Scientist: How does an antibody grip a surface where greasy side chains lie among charged ones? The target is the molybdopterin synthase sulfur carrier subunit from unclassified Candidatus Bathyarchaeota.

Its sequence is: MPKNETERKRMTEPGVDRTVSVRLVGVFKKAYGKDRVTVEMRGKEALRDAIKRLVQSSPDLGRLLIDPELGTPLPNAVILVNGKEINLLNGLNTTLMGGDEVVLIPVIHGG

The starting Fv is: VH: QVQLVQSGAEVKKPGASVKVSCKAFGYTDDYFYIHWVRQAPGQGLEWVGWINIDNGNTNYAQKFQGRVTMTRDTSISTAYMELSRLRSDDTAVYYCARQEEFLLFLLIWGQGTMVTVSS VL: DIQMTQSPSSVSASVGDRVTIACRASESIKSYLNWYQQRPGKAPQLLIYEASSLRSGVPSRFSGSGSGTDFTLTINSLQPEDFATYYCQQANYNTSTFGGGTKLEIK

A model of the two together, with the target as the first chain:
Amino acid sequence: MPKNETERKRMTEPGVDRTVSVRLVGVFKKAYGKDRVTVEMRGKEALRDAIKRLVQSSPDLGRLLIDPELGTPLPNAVILVNGKEINLLNGLNTTLMGGDEVVLIPVIHGG
Amino acid sequence: QVQLVQSGAEVKKPGASVKVSCKAFGYTDDYFYIHWVRQAPGQGLEWVGWINIDNGNTNYAQKFQGRVTMTRDTSISTAYMELSRLRSDDTAVYYCARQEEFLLFLLIWGQGTMVTVSS
Amino acid sequence: DIQMTQSPSSVSASVGDRVTIACRASESIKSYLNWYQQRPGKAPQLLIYEASSLRSGVPSRFSGSGSGTDFTLTINSLQPEDFATYYCQQANYNTSTFGGGTKLEIK
Repeated sequence: MPKNETERKRMTEPGVDRTVSVRLVGVFKKAYGKDRVTVEMRGKEALRDAIKRLVQSSPDLGRLLIDPELGTPLPNAVILVNGKEINLLNGLNTTLMGGDEVVLIPVIHGG
Repeated sequence: QVQLVQSGAEVKKPGASVKVSCKAFGYTDDYFYIHWVRQAPGQGLEWVGWINIDNGNTNYAQKFQGRVTMTRDTSISTAYMELSRLRSDDTAVYYCARQEEFLLFLLIWGQGTMVTVSS
Repeated sequence: DIQMTQSPSSVSASVGDRVTIACRASESIKSYLNWYQQRPGKAPQLLIYEASSLRSGVPSRFSGSGSGTDFTLTINSLQPEDFATYYCQQANYNTSTFGGGTKLEIK
């Protein structure tokens, strides 16, 4: 077996989901080329870590998702984790678990 | 308003070490990288490495492996670059620059620190 | 480490001219290329990120193009303030490399 991780004695139990689904809406979907991305988890990770890997793999998406002056996705996206907005959770520090769904919804800017 | 302020100029003899500081102002968290970039007089920019301020992880250009150490003290919002076994061709202005967590460019730069290595 | 080859190393031009500066990577870097301007005695300033995106406040006479290994910076209708040194930079989440620079001088 697996393990990103080493000579683990009691390795991963069968059936442990190590992936998170990211659903892309509107211009994010168009930039990425499809409406869903599967992201492998590297142990216990925060939402910001998943977003970082996503934008590093897709410059076109990153260009739309990340505000180039503030350096965060918050001005440009409403972000849901399992249907809840992250401002009701722990923001970008929200812990992700295997099987979680993240939704990225573009925000319309007034300018 | 984010800015980076570096320590003052240094004059060193060959074989010595130098430690340059880079203090960050206007931040509310540690989710960024500090890069160090040097420029010898009349020469181009040369990337030295980065440190992740959040976790302390580092990555150095191959040329500097074994001679450079980057550290940080988050309690005073300060990053450090130490270069050892100095030689005359280490004479340069050393810049620190901030990379935002989700971006791959250097927007905010320090003013630079001149390090002169001479006998 | 990825090598960045920038050309020309210097160029002499007049106000109003069009200048093109080239940058070549030793392997594909997709669009992960930035352009910086540096005036004497100052830290570099970001002009263009991710090959073609202008930083806010940069005049539209600056443009960037390319992907993969070959990139260009173009300055249309040079102004007196454009005489400076220009650097390309490849940057990914692991490493960064600058080109050798192009000094743009007044003819």

Colleague: It has to cover the nonpolar parts without stranding charges away from water. The structures and outcomes here are all computed, and none rests on a binding measurement. HC and LC mark the antibody's heavy and light chains, each numbered sequentially.

Scientist: What does HC F102E do?

Colleague: HC Phe102, in CDR-H3, nestles among target Arg48, Ile51, Lys52, Ile66, Thr72, Pro73 and Leu92. The mutant ranks far worse and has no reliable pose. Despite the basic residues nearby, burying a carboxylate in this largely nonpolar pocket is probably costly.

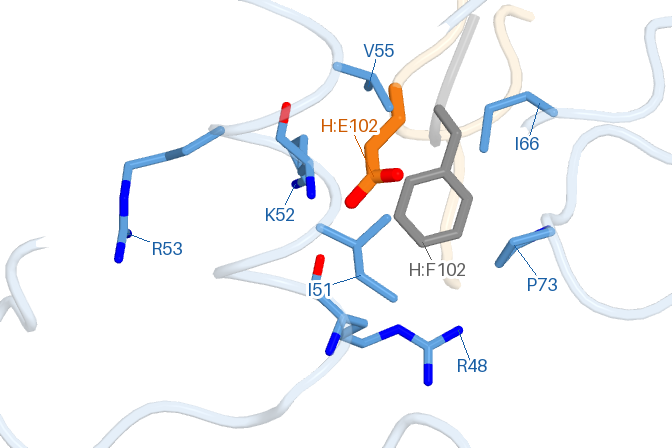
HC F102E is laid onto the earlier pose, with the old side chain gray, the new one orange and target residues, including Ile51, Lys52 and Ile66, blue. These views use one predicted model apiece and draw its polar contacts as dashes; a bond that most other predictions lack is treated as absent in the text.

Scientist: And HC F105G?

Colleague: HC Phe105, in the same loop, only grazes target Pro68. Glycine is predicted to diminish binding greatly, and the complex becomes uncertain. That small contact hardly explains the loss; perhaps the ring supports the loop's shape, while glycine loosens it.

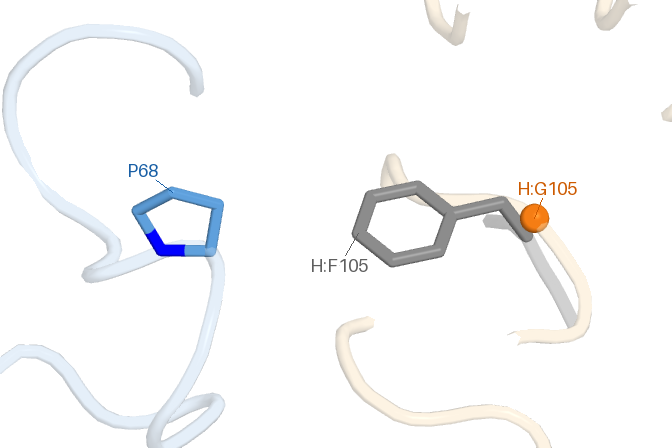
HC F105G is overlaid on the earlier pose beside target Pro68.

Scientist: What about HC Y33W with LC Y93R?

Colleague: HC Tyr33, in CDR-H1, hydrogen-bonds to target Lys52, and LC Tyr93, in CDR-L3, rests against target Gln56. The modelled interaction gets much weaker. The tryptophan scarcely reaches Lys52, the arginine finds no steady partner, and the pose shifts, breaking HC Tyr31's hydrogen bond to target Asn93. The lost bonds may matter, but neither mutation can be blamed alone.

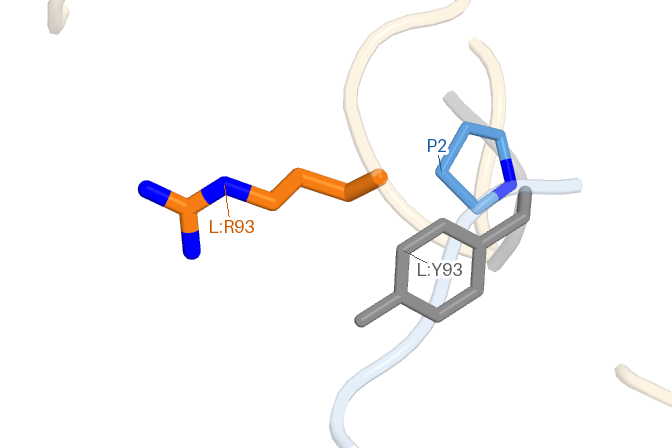
LC Y93R appears with target Pro2, the old binder laid onto the new pose.

Scientist: How does LC S56Q fare?

Colleague: LC Ser56, in CDR-L2, brushes target Glu69. The ranking is essentially unchanged, so serine stays. Glutamine lies more fully against Glu69, apparently to little benefit.

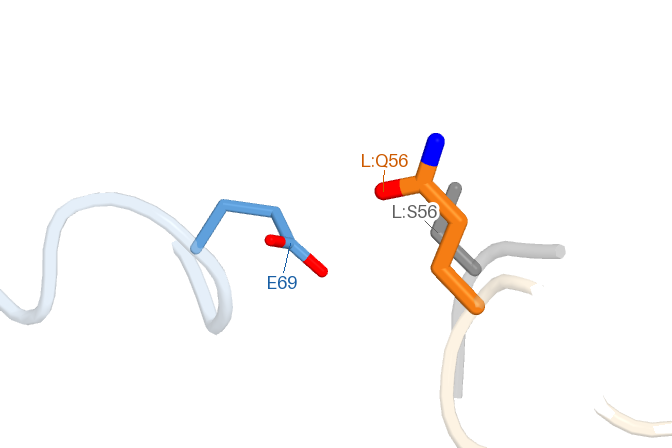
LC S56Q is shown with target Glu69.

Scientist: And HC Y33R?

Colleague: This replaces the tyrosine bonded to target Lys52, with no accompanying mutation. The mutant is predicted to bind far more weakly. No trustworthy pose emerges, but a positive charge beside that lysine is a plausible cause.

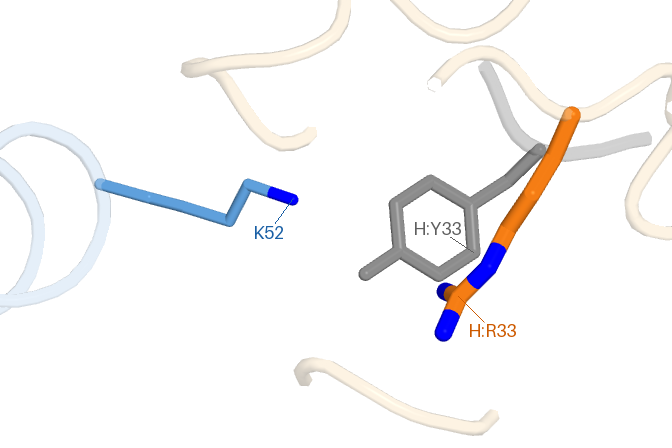
HC Y33R is shown with target Lys52.

Scientist: What happens with LC S53G and LC Y93T together?

Colleague: LC Ser53, in CDR-L2, lightly touches target Arg63, while LC Tyr93 leans on target Gln56. The pair ranks better and becomes the best design so far. Glycine and threonine keep those same contacts, and LC Ser56 settles against target Glu69. A subtle adjustment of the light chain may help, though the contacts don't reveal which mutation matters.

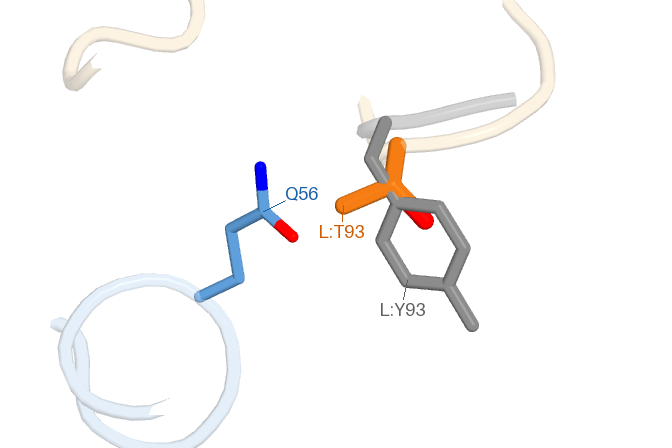
LC Y93T is shown with target Gln56.

Scientist: On that background, what does HC L103I do?

Colleague: HC Leu103, in CDR-H3, lies against target Ile66, Pro68 and Gly71. Predicted binding is about the same, and leucine stays. Isoleucine touches those residues more lightly, while HC Phe102 gains contact with Gly71 and HC Leu107 with target Glu69, so the changes may cancel.

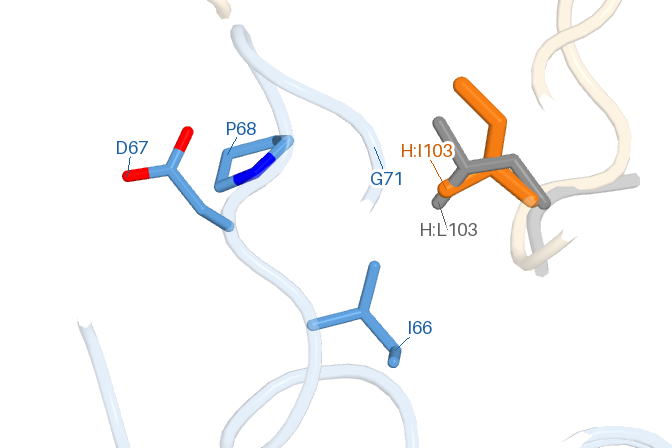
HC L103I is shown with target Ile66, Asp67, Pro68 and Gly71.

Scientist: And HC F102L?

Colleague: Leucine replaces the ring seated among target Ile51, Ile66, Pro73 and their neighbours. This mutant ranks far lower and cannot be placed with confidence. Since both leucine and glutamate fare badly, the pocket seems to need the ring's size and flat shape as well as its nonpolar character.

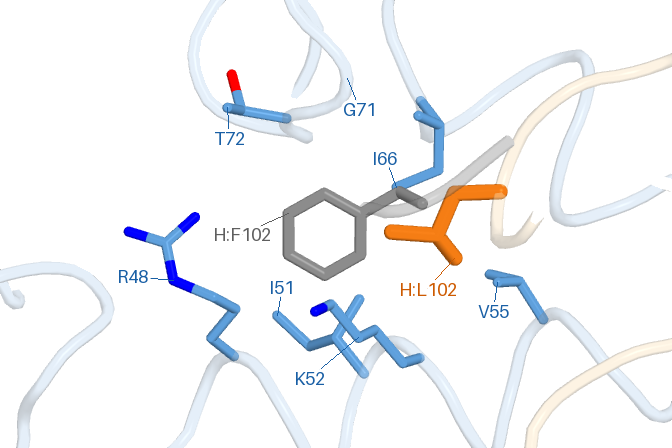
HC F102L is shown amid target residues including Arg48, Ile51 and Ile66.

Scientist: What about HC Y31K with HC F102R?

Colleague: HC Tyr31, in CDR-H1, rests on target Arg48 and hydrogen-bonds to Asn93, while HC Phe102 fills the pocket. Together the mutations are predicted to diminish binding sharply, leaving no dependable pose. Losing Phe102 could suffice, and added positive charge near Arg48 may hurt too, but the effects aren't separated.

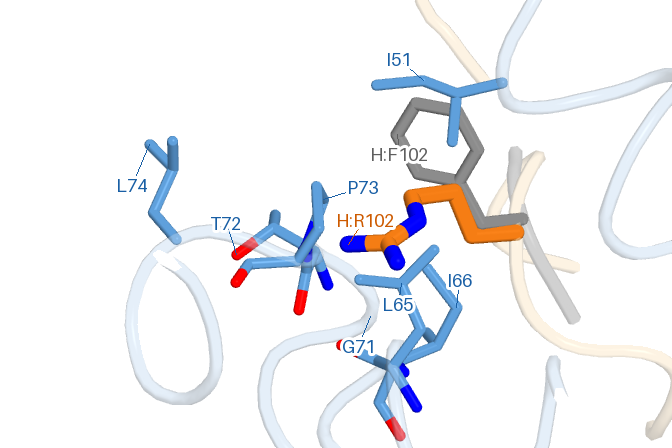
HC F102R is laid onto the earlier pose near target Ile51, Ile66 and Pro73.

Scientist: How does HC E100N fare?

Colleague: HC Glu100, in CDR-H3, sits against target Gly71. The modelled interaction gets stronger, making this the best design so far. Asparagine keeps that contact as the pose shifts. HC Phe102 trades target Leu92 for Val55 and HC Leu107 reaches target Glu69, while HC Glu101 leaves target Lys52 and HC Leu103 leaves Gly71. Removing a negative charge probably eases repulsion from the target loop carrying Asp67 and Glu69.

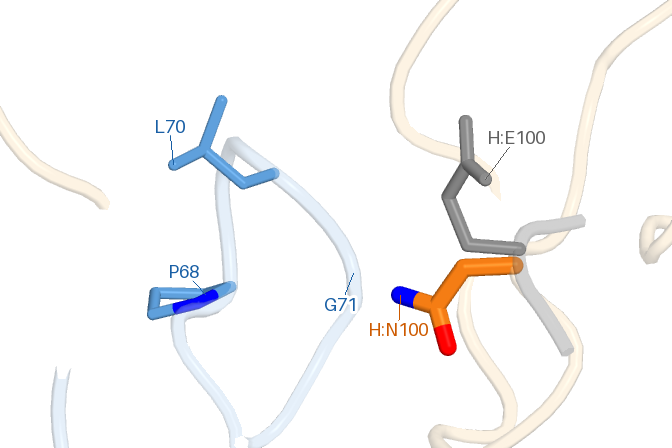
HC E100N is shown with target Pro68, Leu70 and Gly71.

Scientist: What if LC T93Y puts the tyrosine back?

Colleague: LC Thr93 contacts target Gln56. The mutant ranks about level, so threonine stays. Tyrosine also meets Gln56, while the pose moves and HC Phe102 loses target Val55. This hints that LC S53G contributed to the earlier gain, although the background has since changed.

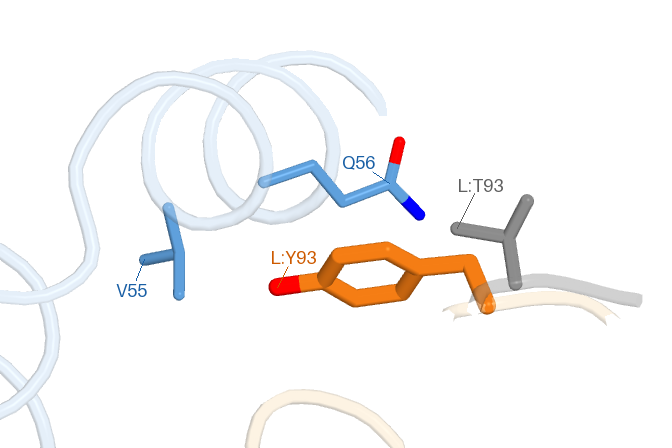
LC T93Y is shown with target Val55 and Gln56.

Scientist: And HC L104P?

Colleague: HC Leu104, in CDR-H3, just skims target Gln56. Proline is predicted to boost binding and joins the best design so far. It lies against target Met1, and other contacts form along the target's N-terminus: HC Tyr33 meets Glu5, LC Asn92 hydrogen-bonds to Lys3, and LC Asn94 bonds to that lysine's backbone. HC Phe102 loses target Val55. Proline may stiffen the loop in a shape that accommodates the terminus.

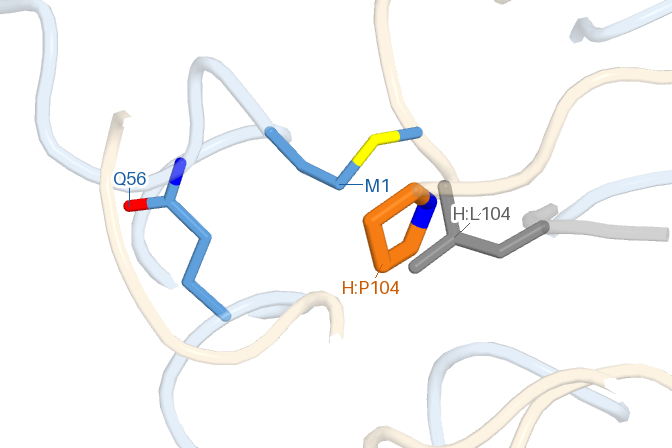
HC L104P is shown with target Met1 and Gln56.

Scientist: What does HC L106V do?

Colleague: HC Leu106, also in CDR-H3, now presses against target Met1. The mutant ranks lower. Valine only grazes target Pro68 in a shifted pose. HC Arg98, Asn100 and Ile108 gain contacts around target Pro68 and Glu69, but HC Tyr31 loses its bond to target Asn93, and HC Tyr33 lets go of target Glu5. Valine is perhaps too short to hold Met1.

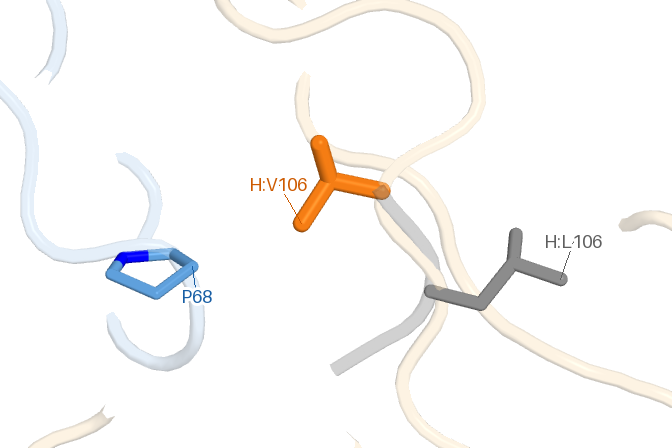
HC L106V appears with target Pro68, the old binder laid onto the new pose.

Scientist: And HC Q99F?

Colleague: HC Gln99, near the start of CDR-H3, touches target Met1 and Pro2. With phenylalanine, the antibody is predicted to bind much more weakly, and its placement is uncertain. The rigid ring may crowd the space that the terminus occupies.

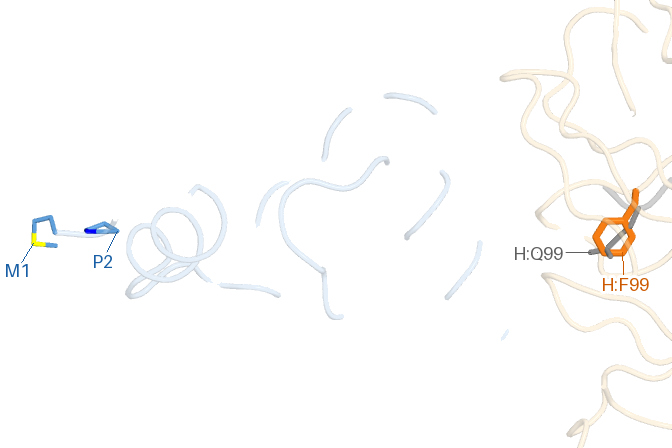
HC Q99F is shown with target Met1 and Pro2.

Scientist: What about HC L103T with HC L107D?

Colleague: In CDR-H3, HC Leu103 now contacts target Gly62 and Ile66, and HC Leu107 lies against target Glu69. The pair ranks far worse. Threonine keeps Ile66, but aspartate has no stable partner. The pose shifts, and HC Phe102 regains target Leu92 while HC Tyr33 loses target Pro2 and Glu5. Repulsion from Glu69 and reduced nonpolar surface could each contribute.

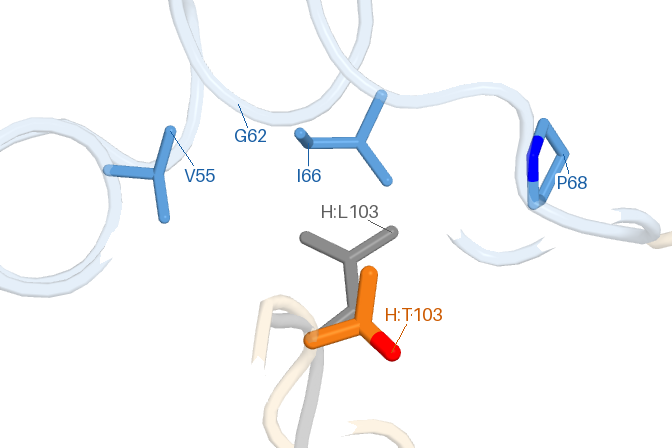
HC L103T is shown with target Val55, Gly62, Ile66 and Pro68.

Scientist: How does HC W50Y fare?

Colleague: HC Trp50, in CDR-H2, covers target Met1, Pro2 and Glu5. The modelled interaction hardly changes, so tryptophan stays. Tyrosine keeps Pro2 and hydrogen-bonds to Glu5, which may offset losing Met1.

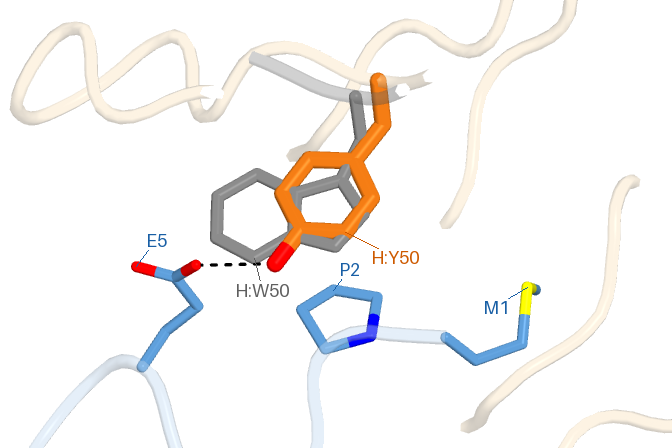
HC W50Y is shown with target Met1, Pro2 and Glu5.

Scientist: Which design is best overall?

Colleague: The one carrying LC S53G, LC Y93T, HC E100N and HC L104P. It ranks far better than the start, with a confidently predicted interface.

Its sequence is: VH: QVQLVQSGAEVKKPGASVKVSCKAFGYTDDYFYIHWVRQAPGQGLEWVGWINIDNGNTNYAQKFQGRVTMTRDTSISTAYMELSRLRSDDTAVYYCARQNEFLPFLLIWGQGTMVTVSS VL: DIQMTQSPSSVSASVGDRVTIACRASESIKSYLNWYQQRPGKAPQLLIYEASGLRSGVPSRFSGSGSGTDFTLTINSLQPEDFATYYCQQANTNTSTFGGGTKLEIK

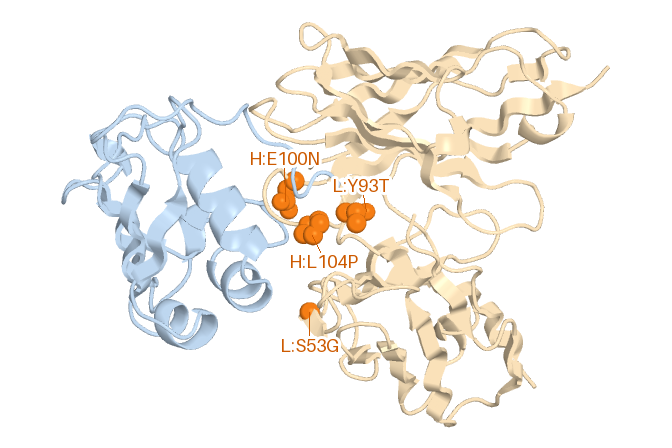
The final complex has the target in pale blue and the binder in pale orange, with side chains that differ from the start as orange spheres.

Scientist: So what does this target want from a binder?

Colleague: The predictions favor phenylalanine at HC 102, in the pocket around target Ile51, Ile66 and Pro73. Around it, they favor leucine or isoleucine at HC 103, phenylalanine at HC 105 and neutral asparagine at HC 100. Complementary charges line the edge, where HC Glu101 pairs with target Arg48 and LC Arg55 with target Glu69.

They also favor cradling the target's N-terminus with HC Pro104, Leu106, Gln99 and Tyr33, an aromatic ring at HC 50, and backbone hydrogen bonds from LC 93 to 95. They disfavor a charged or smaller side chain at HC 102, glycine at HC 105, arginine at HC 33, a bulky ring at HC 99, a shorter side chain at HC 106 and, probably, acidic residues facing the target's Glu69 loop.